Student: The target is an SRPBCC family protein from Actinomycetota, with this sequence: MATLRRSVEVAAPAADVWTLVGDFSAIHRWHPQVSAPTLRGASPHTPGAERVFGAGTEEELVERLVERDESARRLVYTMPDPPFPITNHRAVLEVVPRDDRHCTVVWTAMFDCSPETARELESVIGDGVFAVGLNALAERYGRGASASG

The starting design is a 75-residue minibinder: MKFSRRAKLWILRVFYNSQLTALKKAKNPTEEHLKELKRMFEEFEKNMPEEAKEFLKKLGELMEKAAALIKEANQ

Modelled complex:
């Protein structure tokens, strides 16, 4: 099992940040490298909803919401058909309050693969997707104490 | 490592977008940034030439912009 994690501290209340990042269908509003996905399901807040990037193309990527907890400011999703040679994929996006004006945004992915694939995905997903999106949040809200990778 | 064509296209998109974001943030791109762009261009051309054709065109354009900004900064 491989685990990827990136986090950033931002100078904003957790509730404000969660209003933005907690909308499963609206990742493109804060992540600079992501175009608007197609939502499948009645609501982006309901487990079973899917966000589909590049629908109908060779690069189609489906992510399925499996858990959303409003009070914990946490959502969990999976890739039912990942483009990489991985299995049992699960990702967590979570907004953790630090005080009334600061929070930490934590983005984690877990999956089974070879050690070689894990090293590649640390770069591709960890640095290329997670860190980029989290750094954009820090720019939007102001950085907290320090960013971590 | 053997990735499928789908995985290769995804990897190319992620790397291109990462470099574009870095260049947009830099007011003064450096020779080191241009060197890294060239290294990535050569690596993708060698390892996945067919998958990378449109990406390599876009990366070449980005390299030209970076070189022009470096030239302006050195005036």
């Amino acid at each position: 099992m491989a685990t990827l994690r990136r986090s950033v501290e931002v100078a904003a209340p957790a509730a404000d940040v969660w209003t933005l990042v907690g909308d499963f269908s609206a990742i493109h509003r804060w992540h600079p490298q992501v175009s608007a996905p197609t939502l499948r399901g009645a609501s982006p807040h309901t487990p079973g909803a899917e966000r589909v990037f590049g629908a109908g193309t060779e690069e189609e990527l489906v992510e399925r919401l499996v858990e959303r907890d409003e009070s914990a400011r946490r959502l969990v999703y999976t890739m039912p058909d990942p483009p990489f040679p991985i299995t049992n994929h699960r990702a967590v996006l979570e907004v953790v309050p630090r005080d009334d004006r600061h929070c930490t945004v934590v983005w984690t992915a877990m999956f089974d693969c070879s050690p070689e694939t894990a090293r590649e995905l640390e770069s591709v997903i960890g640095d290329g997707v997670f860190a980029v999106g989290l750094n954009a949040l820090a720019e939007r809200y102001g950085r907290g104490a320090s960013a971590s990778g | 490592m053997k990735f499928s064509r789908r995985a290769k296209l995804w990897i190319l998109r992620v790397f291109y977008n990462s470099q574009l974001t870095a260049l947009k943030k830099a007011k003064n791109p450096t020779e080191e940034h241009l060197k890294e762009l060239k290294r990535m261009f050569e690596e993708f051309e060698k390892n996945m030439p067919e998958e990378a054709k449109e990406f390599l065109k876009k990366l070449g354009e980005l390299m030209e912009k970076a070189a022009a900004l470096i030239k302006e900064a050195n005036q």

Where does it sit on the target?

Tutor: Its first helix lies across acidic loops carrying the target's E58, E59 and D81, and a hydrophobic patch around F84 and V124. The structures and binding changes alike are computed predictions, not measurements.

Student: Each step mutates the best design so far. If we swap in L9N, does the binder hold on any differently?

Tutor: Yes, it is predicted to lose some hold. L9, on the first helix, rests against the target's E58 and E59. The variant has no reliable modelled placement, so its contacts are unknown, but polar asparagine may cover the carbon stems of those glutamates less well than leucine.

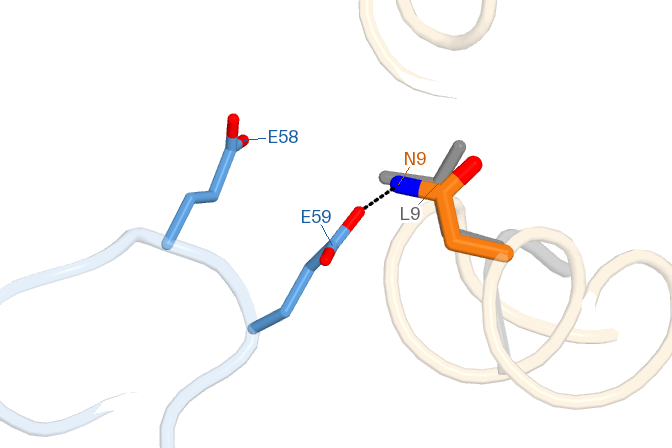
L9N beside target E58 and E59, with the old side chain in gray, the new one in orange and target residues in blue. Throughout, dashed lines are the polar contacts of just the one model drawn; the description keeps to bonds found in a majority of the models.

Student: Does R6I tend to improve or spoil binding?

Tutor: It tends to spoil predicted binding. R6, early in the first helix, forms a salt bridge with the target's D81, hydrogen-bonds to the backbone of E60 and D81, and leans on P83. The variant's position is uncertain, but an isoleucine side chain can supply none of those polar links.

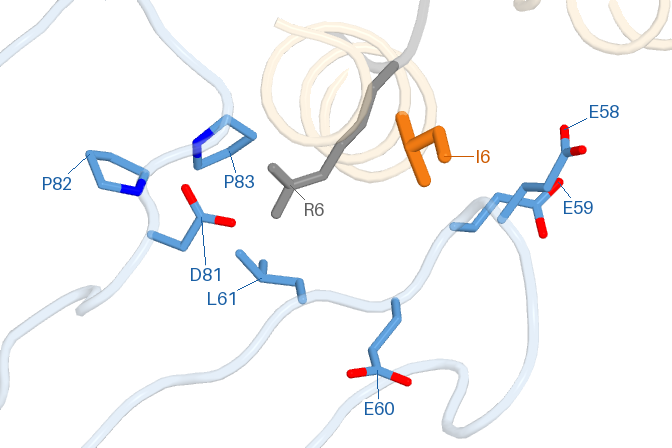
R6I with target E58 to L61 and D81 to P83.

Student: Does N17S enhance binding?

Tutor: No, it reduces modelled binding. N17, further along the helix, lies against the target's Q33 and shares a hydrogen bond with it. Serine may be too short to keep that fit, though no dependable arrangement emerges to show this.

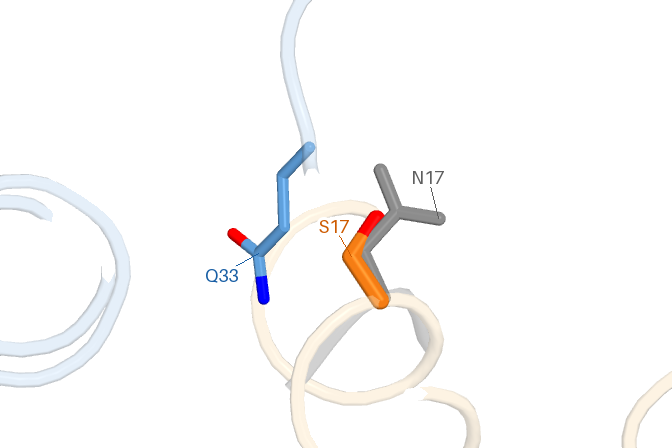
N17S near target Q33, with the variant laid onto the earlier design's pose.

Student: How does F3L+W10Y+R13K alter the interaction?

Tutor: It leaves the predicted interaction about the same, so the mutations are not kept. In the binder's opening loop, F3 touches the target's P85 and E120, whereas L3 finds no lasting partner. On the helix, W10 meets the target's L61, F84, V124 and V129, and the smaller Y10 retains F84 and V124. R13 forms a salt bridge with target E59, which K13 only grazes. The thinner contacts don't explain the unchanged outcome.

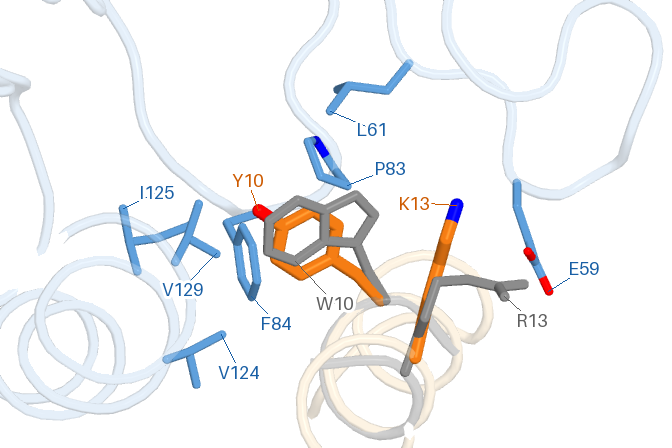
W10Y and R13K among target residues including E59, L61, F84, V124 and V129.

Student: What is the expected outcome of F3A?

Tutor: Probably diminished binding. Alanine removes the ring that lies on the target's P85 and E120, and the binder can no longer be placed with confidence. That suggests the opening loop needs some bulk here.

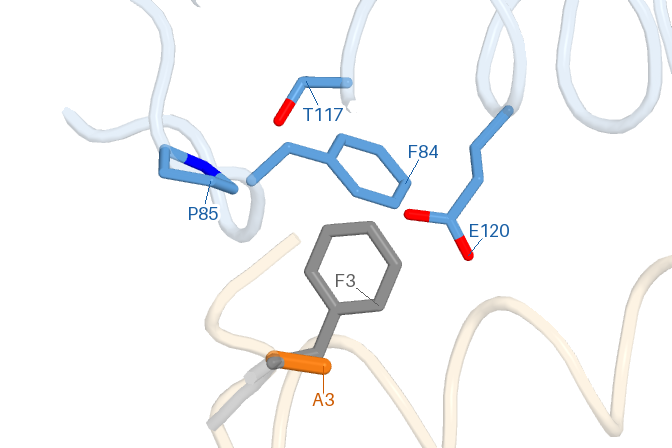
F3A beside target F84, P85, T117 and E120.

Student: Does A7K sacrifice binding strength?

Tutor: Yes, predicted strength is sacrificed. The binder's A7 points from the helix onto the target's F84. Where lysine would go is unresolved, but a long, charged side chain plausibly fits poorly where a methyl group meets an aromatic ring.

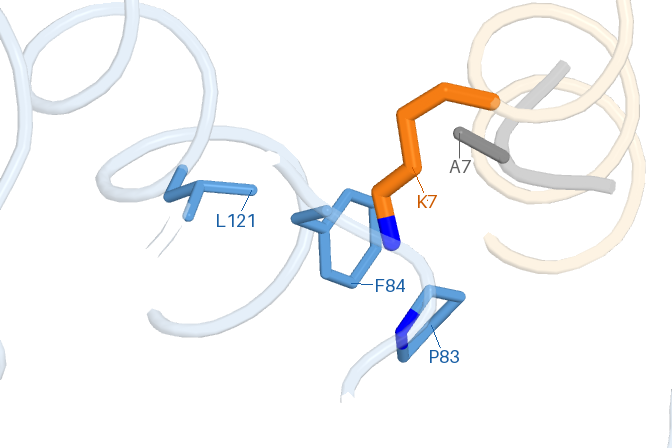
A7K near target P83, F84 and L121, with the variant laid onto the earlier design's pose.

Student: With F3L+I11A+K25R, does the binder hold on any differently?

Tutor: Yes, its modelled hold weakens. Beforehand, F3 touches target P85 and E120, while on the helix I11 covers target F84 and V124 and K25 pairs with target E139. The variant has no clear placement. Arginine keeps the charge, so lost hydrophobic bulk at position 11 is a reasonable suspect, but no mutation is isolated.

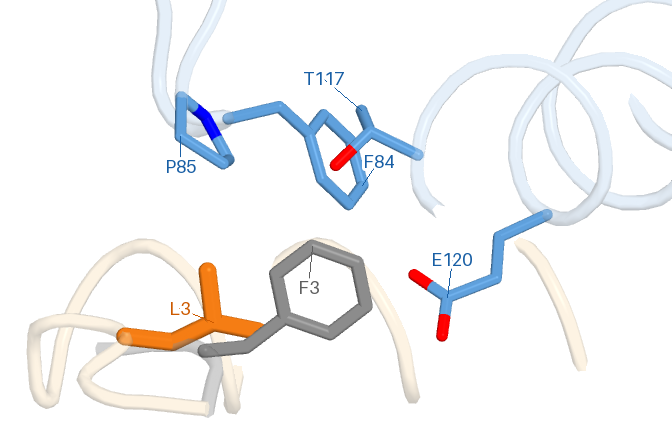
F3L beside target F84, P85, T117 and E120.

Student: Does R6K+I11L+R13T tend to help or spoil binding?

Tutor: It tends to spoil it in the prediction, and the new contacts are uncertain. Lysine keeps R6's charge for target D81 but lacks arginine's broad hydrogen-bonding head. Leucine changes the shape facing target F84 and V124, and threonine cannot form R13's salt bridge to target E59. Any of these could contribute.

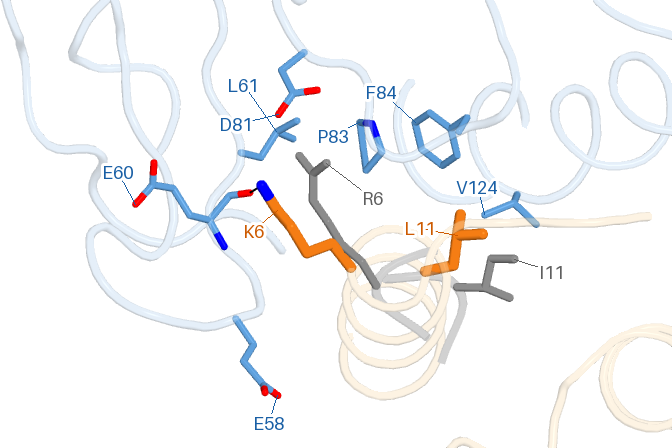
R6K and I11L among target residues including E60, D81, F84 and V124.

Student: Does M1H+S4M+R6I enhance binding?

Tutor: No, computed binding falls. In the opening loop, M1 lies on the target's E116 and T117, and S4 skims P83. Their replacements cannot be located reliably. R6I is unfavorable alone, so losing the arginine may be explanation enough, and the effect of the other two stays unknown.

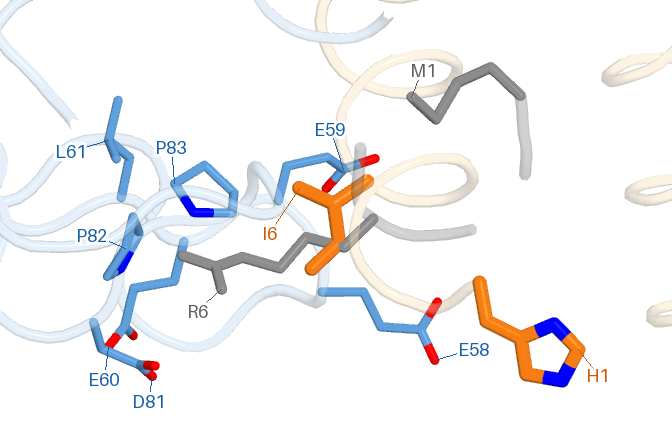
R6I and M1H, shown with target E58 to L61 and D81 to P83.

Student: How does R6M alter the interaction?

Tutor: The predicted interaction is diminished, with no settled binding position. Methionine is long and flexible like arginine, but cannot pair with the target's D81 or donate hydrogen bonds to the nearby backbone. Together with R6I, this suggests that hydrophobic bulk cannot replace the charged head.

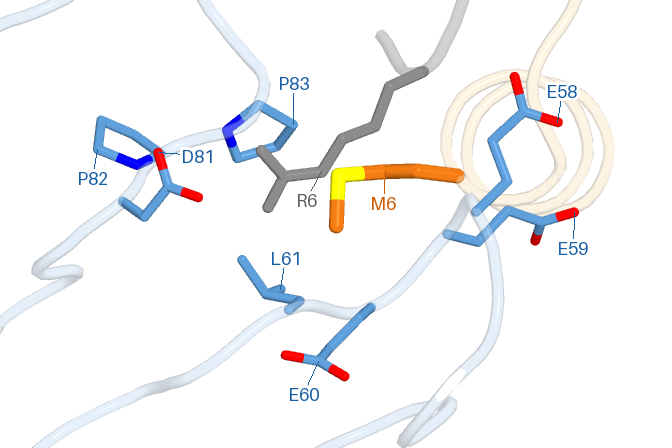
R6M near target E58 to L61 and D81 to P83, with the variant laid onto the earlier design's pose.

Student: What outcome is expected for I11V?

Tutor: Probably improved binding, and this becomes the best design so far. I11 touches the target's F84 and V124, while V11 keeps only V124, and the binder's F3 gains contact with target T117. Valine is still branched and hydrophobic but one carbon smaller, which may let the binder settle more comfortably.

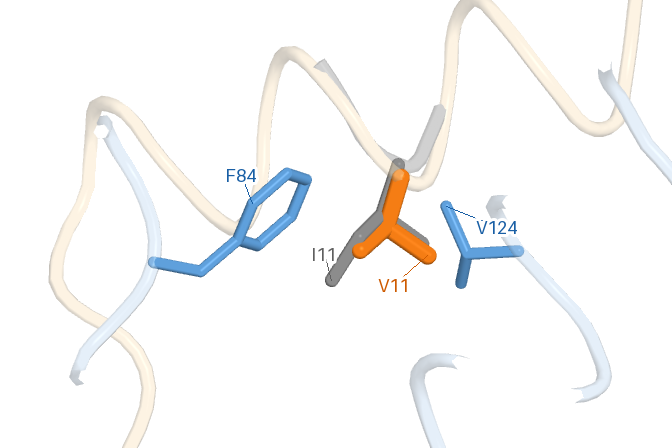
I11V beside target F84 and V124.

Student: With V11 in place, does K2R+W10T+V14I sacrifice strength?

Tutor: Yes, a great deal of predicted strength. K2, in the opening loop, has no regular partner. W10 by now lies against the target's L61, P83 and F84 and hydrogen-bonds to the backbone of E59, while V14, a helical turn away, meets target V124, G128 and V129. The variant gives no trustworthy arrangement. Losing the large tryptophan ring seems the likeliest cause, though crowding by I14 could also matter.

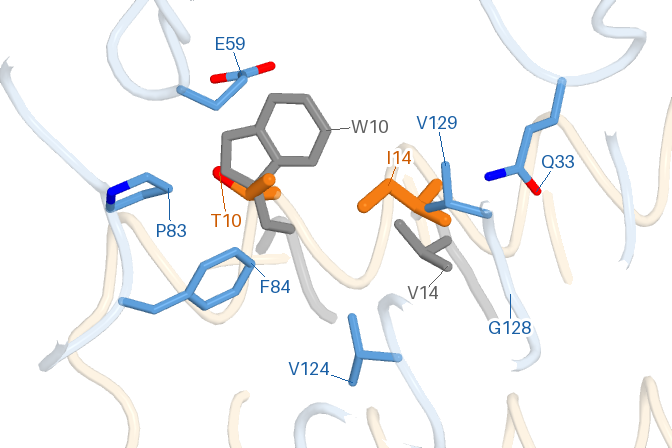
W10T and V14I among target residues including E59, P83, F84, V124 and V129.

Student: If we swap in R13E, does the hold change?

Tutor: Yes, the binder is predicted to hold on far less well. R13 forms a salt bridge with the target's E59, and glutamate reverses that charge. Its contacts cannot be read with confidence, but repulsion from the acidic loop is a natural inference.

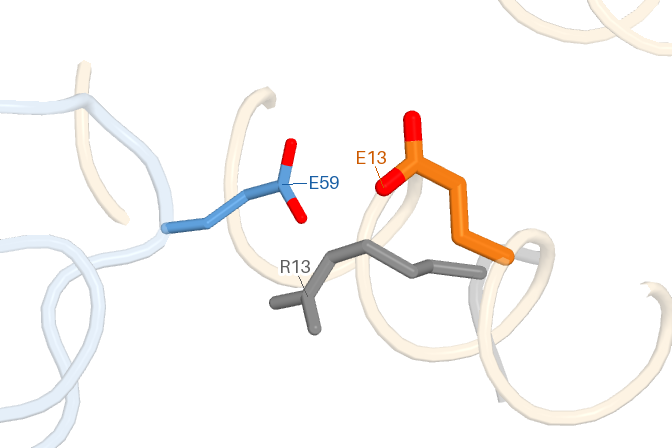
R13E near target E59, with the variant laid onto the earlier design's pose.

Student: Does S18G tend to improve or spoil binding?

Tutor: It tends to improve modelled binding, so it joins I11V in the best design so far. S18, on the first helix, just brushes the target's Q33, and G18 brushes P32 and Q33. Elsewhere, the binder's A7, W10 and R13 gain packing against target P83, I125 and E59 respectively, while its F3, V11 and V14 lose target T117, V124 and G128. Removing the side chain may let the helix shift, though these exchanges don't clearly explain the gain.

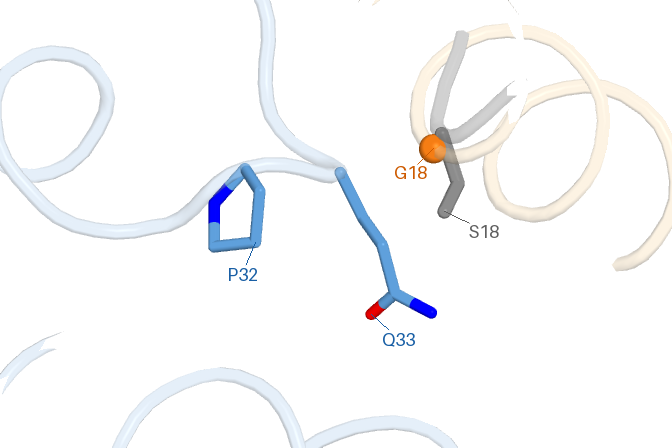
S18G near target P32 and Q33, with the old binder laid onto the new pose.

Student: Does M1S enhance binding?

Tutor: No, predicted binding is essentially unaltered, and M1 stays. In this design the binder's first residue only grazes the target's E120, and serine does the same, so there seems little to lose or gain.

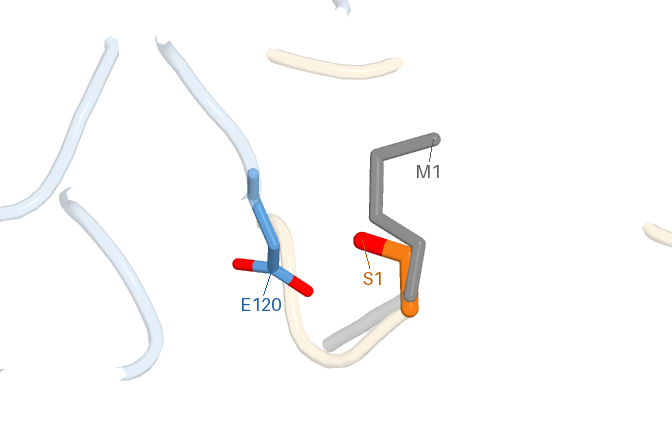
M1S beside target E120.

Student: How does T21Y alter the interaction?

Tutor: The computed interaction is diminished. T21, on the first helix, sits against the target's P32 and hydrogen-bonds to its backbone. Tyrosine keeps the packing but loses the bond, presumably because its hydroxyl lies much further from the helix.

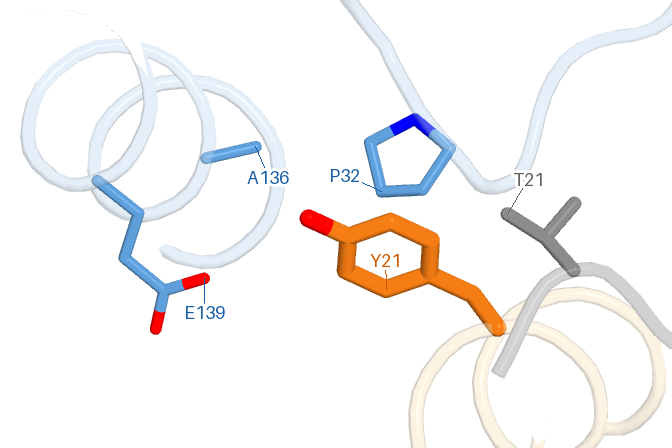
T21Y with target P32, A136 and E139.

Student: What is the expected outcome of T21I?

Tutor: Probably greatly diminished binding. Isoleucine also touches target P32 without the hydrogen bond, and the binder's A7 loses contact with target P83. Since isoleucine branches like threonine, both replacements point to the value of a well-placed hydroxyl.

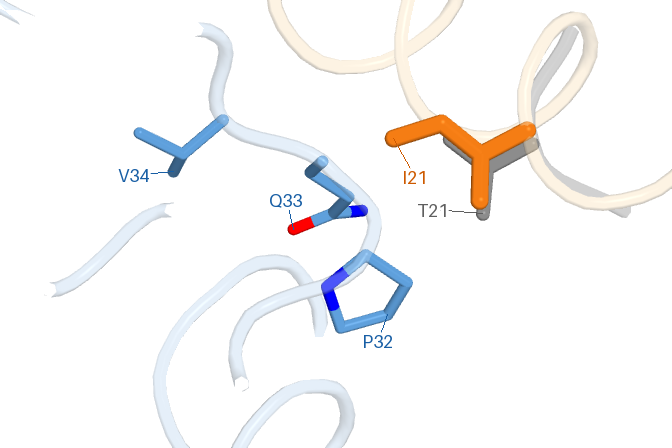
T21I beside target P32, Q33 and V34.

Student: Does M1S+R13K+A52T sacrifice binding strength?

Tutor: No, predicted strength improves greatly, and all three are kept. Where M1 only grazes the target's E120, S1 hydrogen-bonds to T117 and E120 and rests on T117. K13 preserves R13's packing and salt bridge with target E59. On the third helix, A52 has no stable contact, while T52 lightly touches target E120. The binder's V11 also gains target F84 and V124, and its F15 gains target G128, although W10 loses target V129. The serine's bonds look useful, but M1S alone makes little difference, so the credit belongs to the combination.

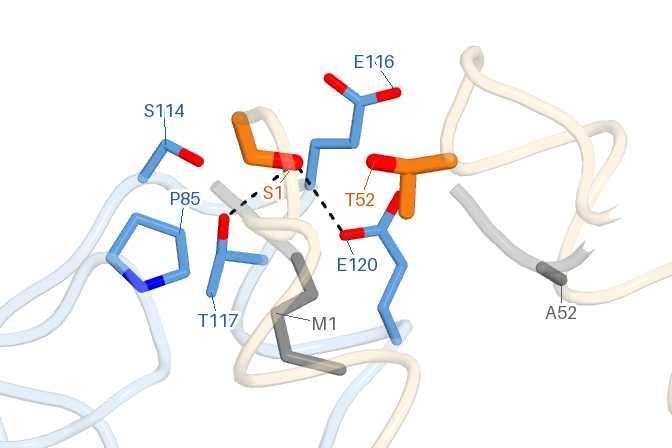
M1S and A52T near target P85, S114, E116, T117 and E120, with the old binder laid onto the new pose.

Student: Which design ranks best overall?

Tutor: The one carrying M1S+I11V+R13K+S18G+A52T, which is predicted to bind far better than the start, with a confidently modelled interface. Its sequence is: SKFSRRAKLWVLKVFYNGQLTALKKAKNPTEEHLKELKRMFEEFEKNMPEETKEFLKKLGELMEKAAALIKEANQ

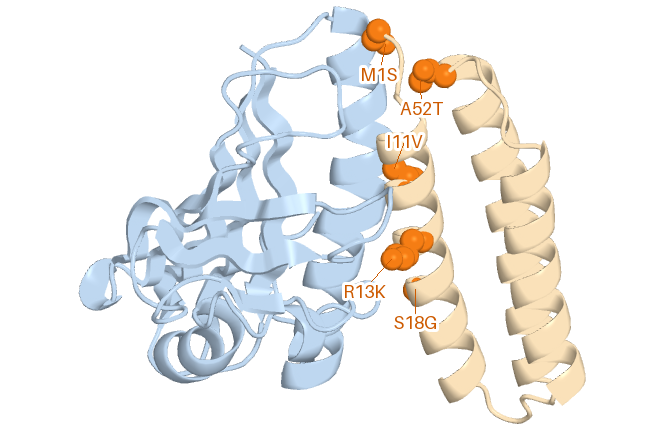
The whole final complex, with the target in pale blue, the binder in pale orange and side chains that differ from the start as orange spheres.

Student: What does this target want from a binder?

Tutor: Along the acidic loops, the predictions favor positive charge: arginine at binder position 6 for target D81 and the nearby backbone, and arginine or lysine at 13 for target E59. Leucine at 9 packs alongside on target E58.

Around the target's F84, they favor fitted hydrophobic side chains: a bulky one at binder position 3, small alanine at 7, an aromatic such as tryptophan at 10, and valine over isoleucine at 11.

Near the target's P32 and Q33, they favor asparagine at binder position 17 and threonine at 21 for hydrogen bonding, with glycine at 18. Serine at 1 can bond to target T117 and E120, but a gain appears only alongside the binder's K13 and T52.

They argue against a hydrophobic replacement at binder position 6, negative charge at 13, lysine at 7, asparagine at 9, trimming 3 to alanine or 17 to serine, and giving up the hydrogen bond at 21. Small side chains at 10 and alanine at 11 also look risky, though that evidence comes only from combined mutations.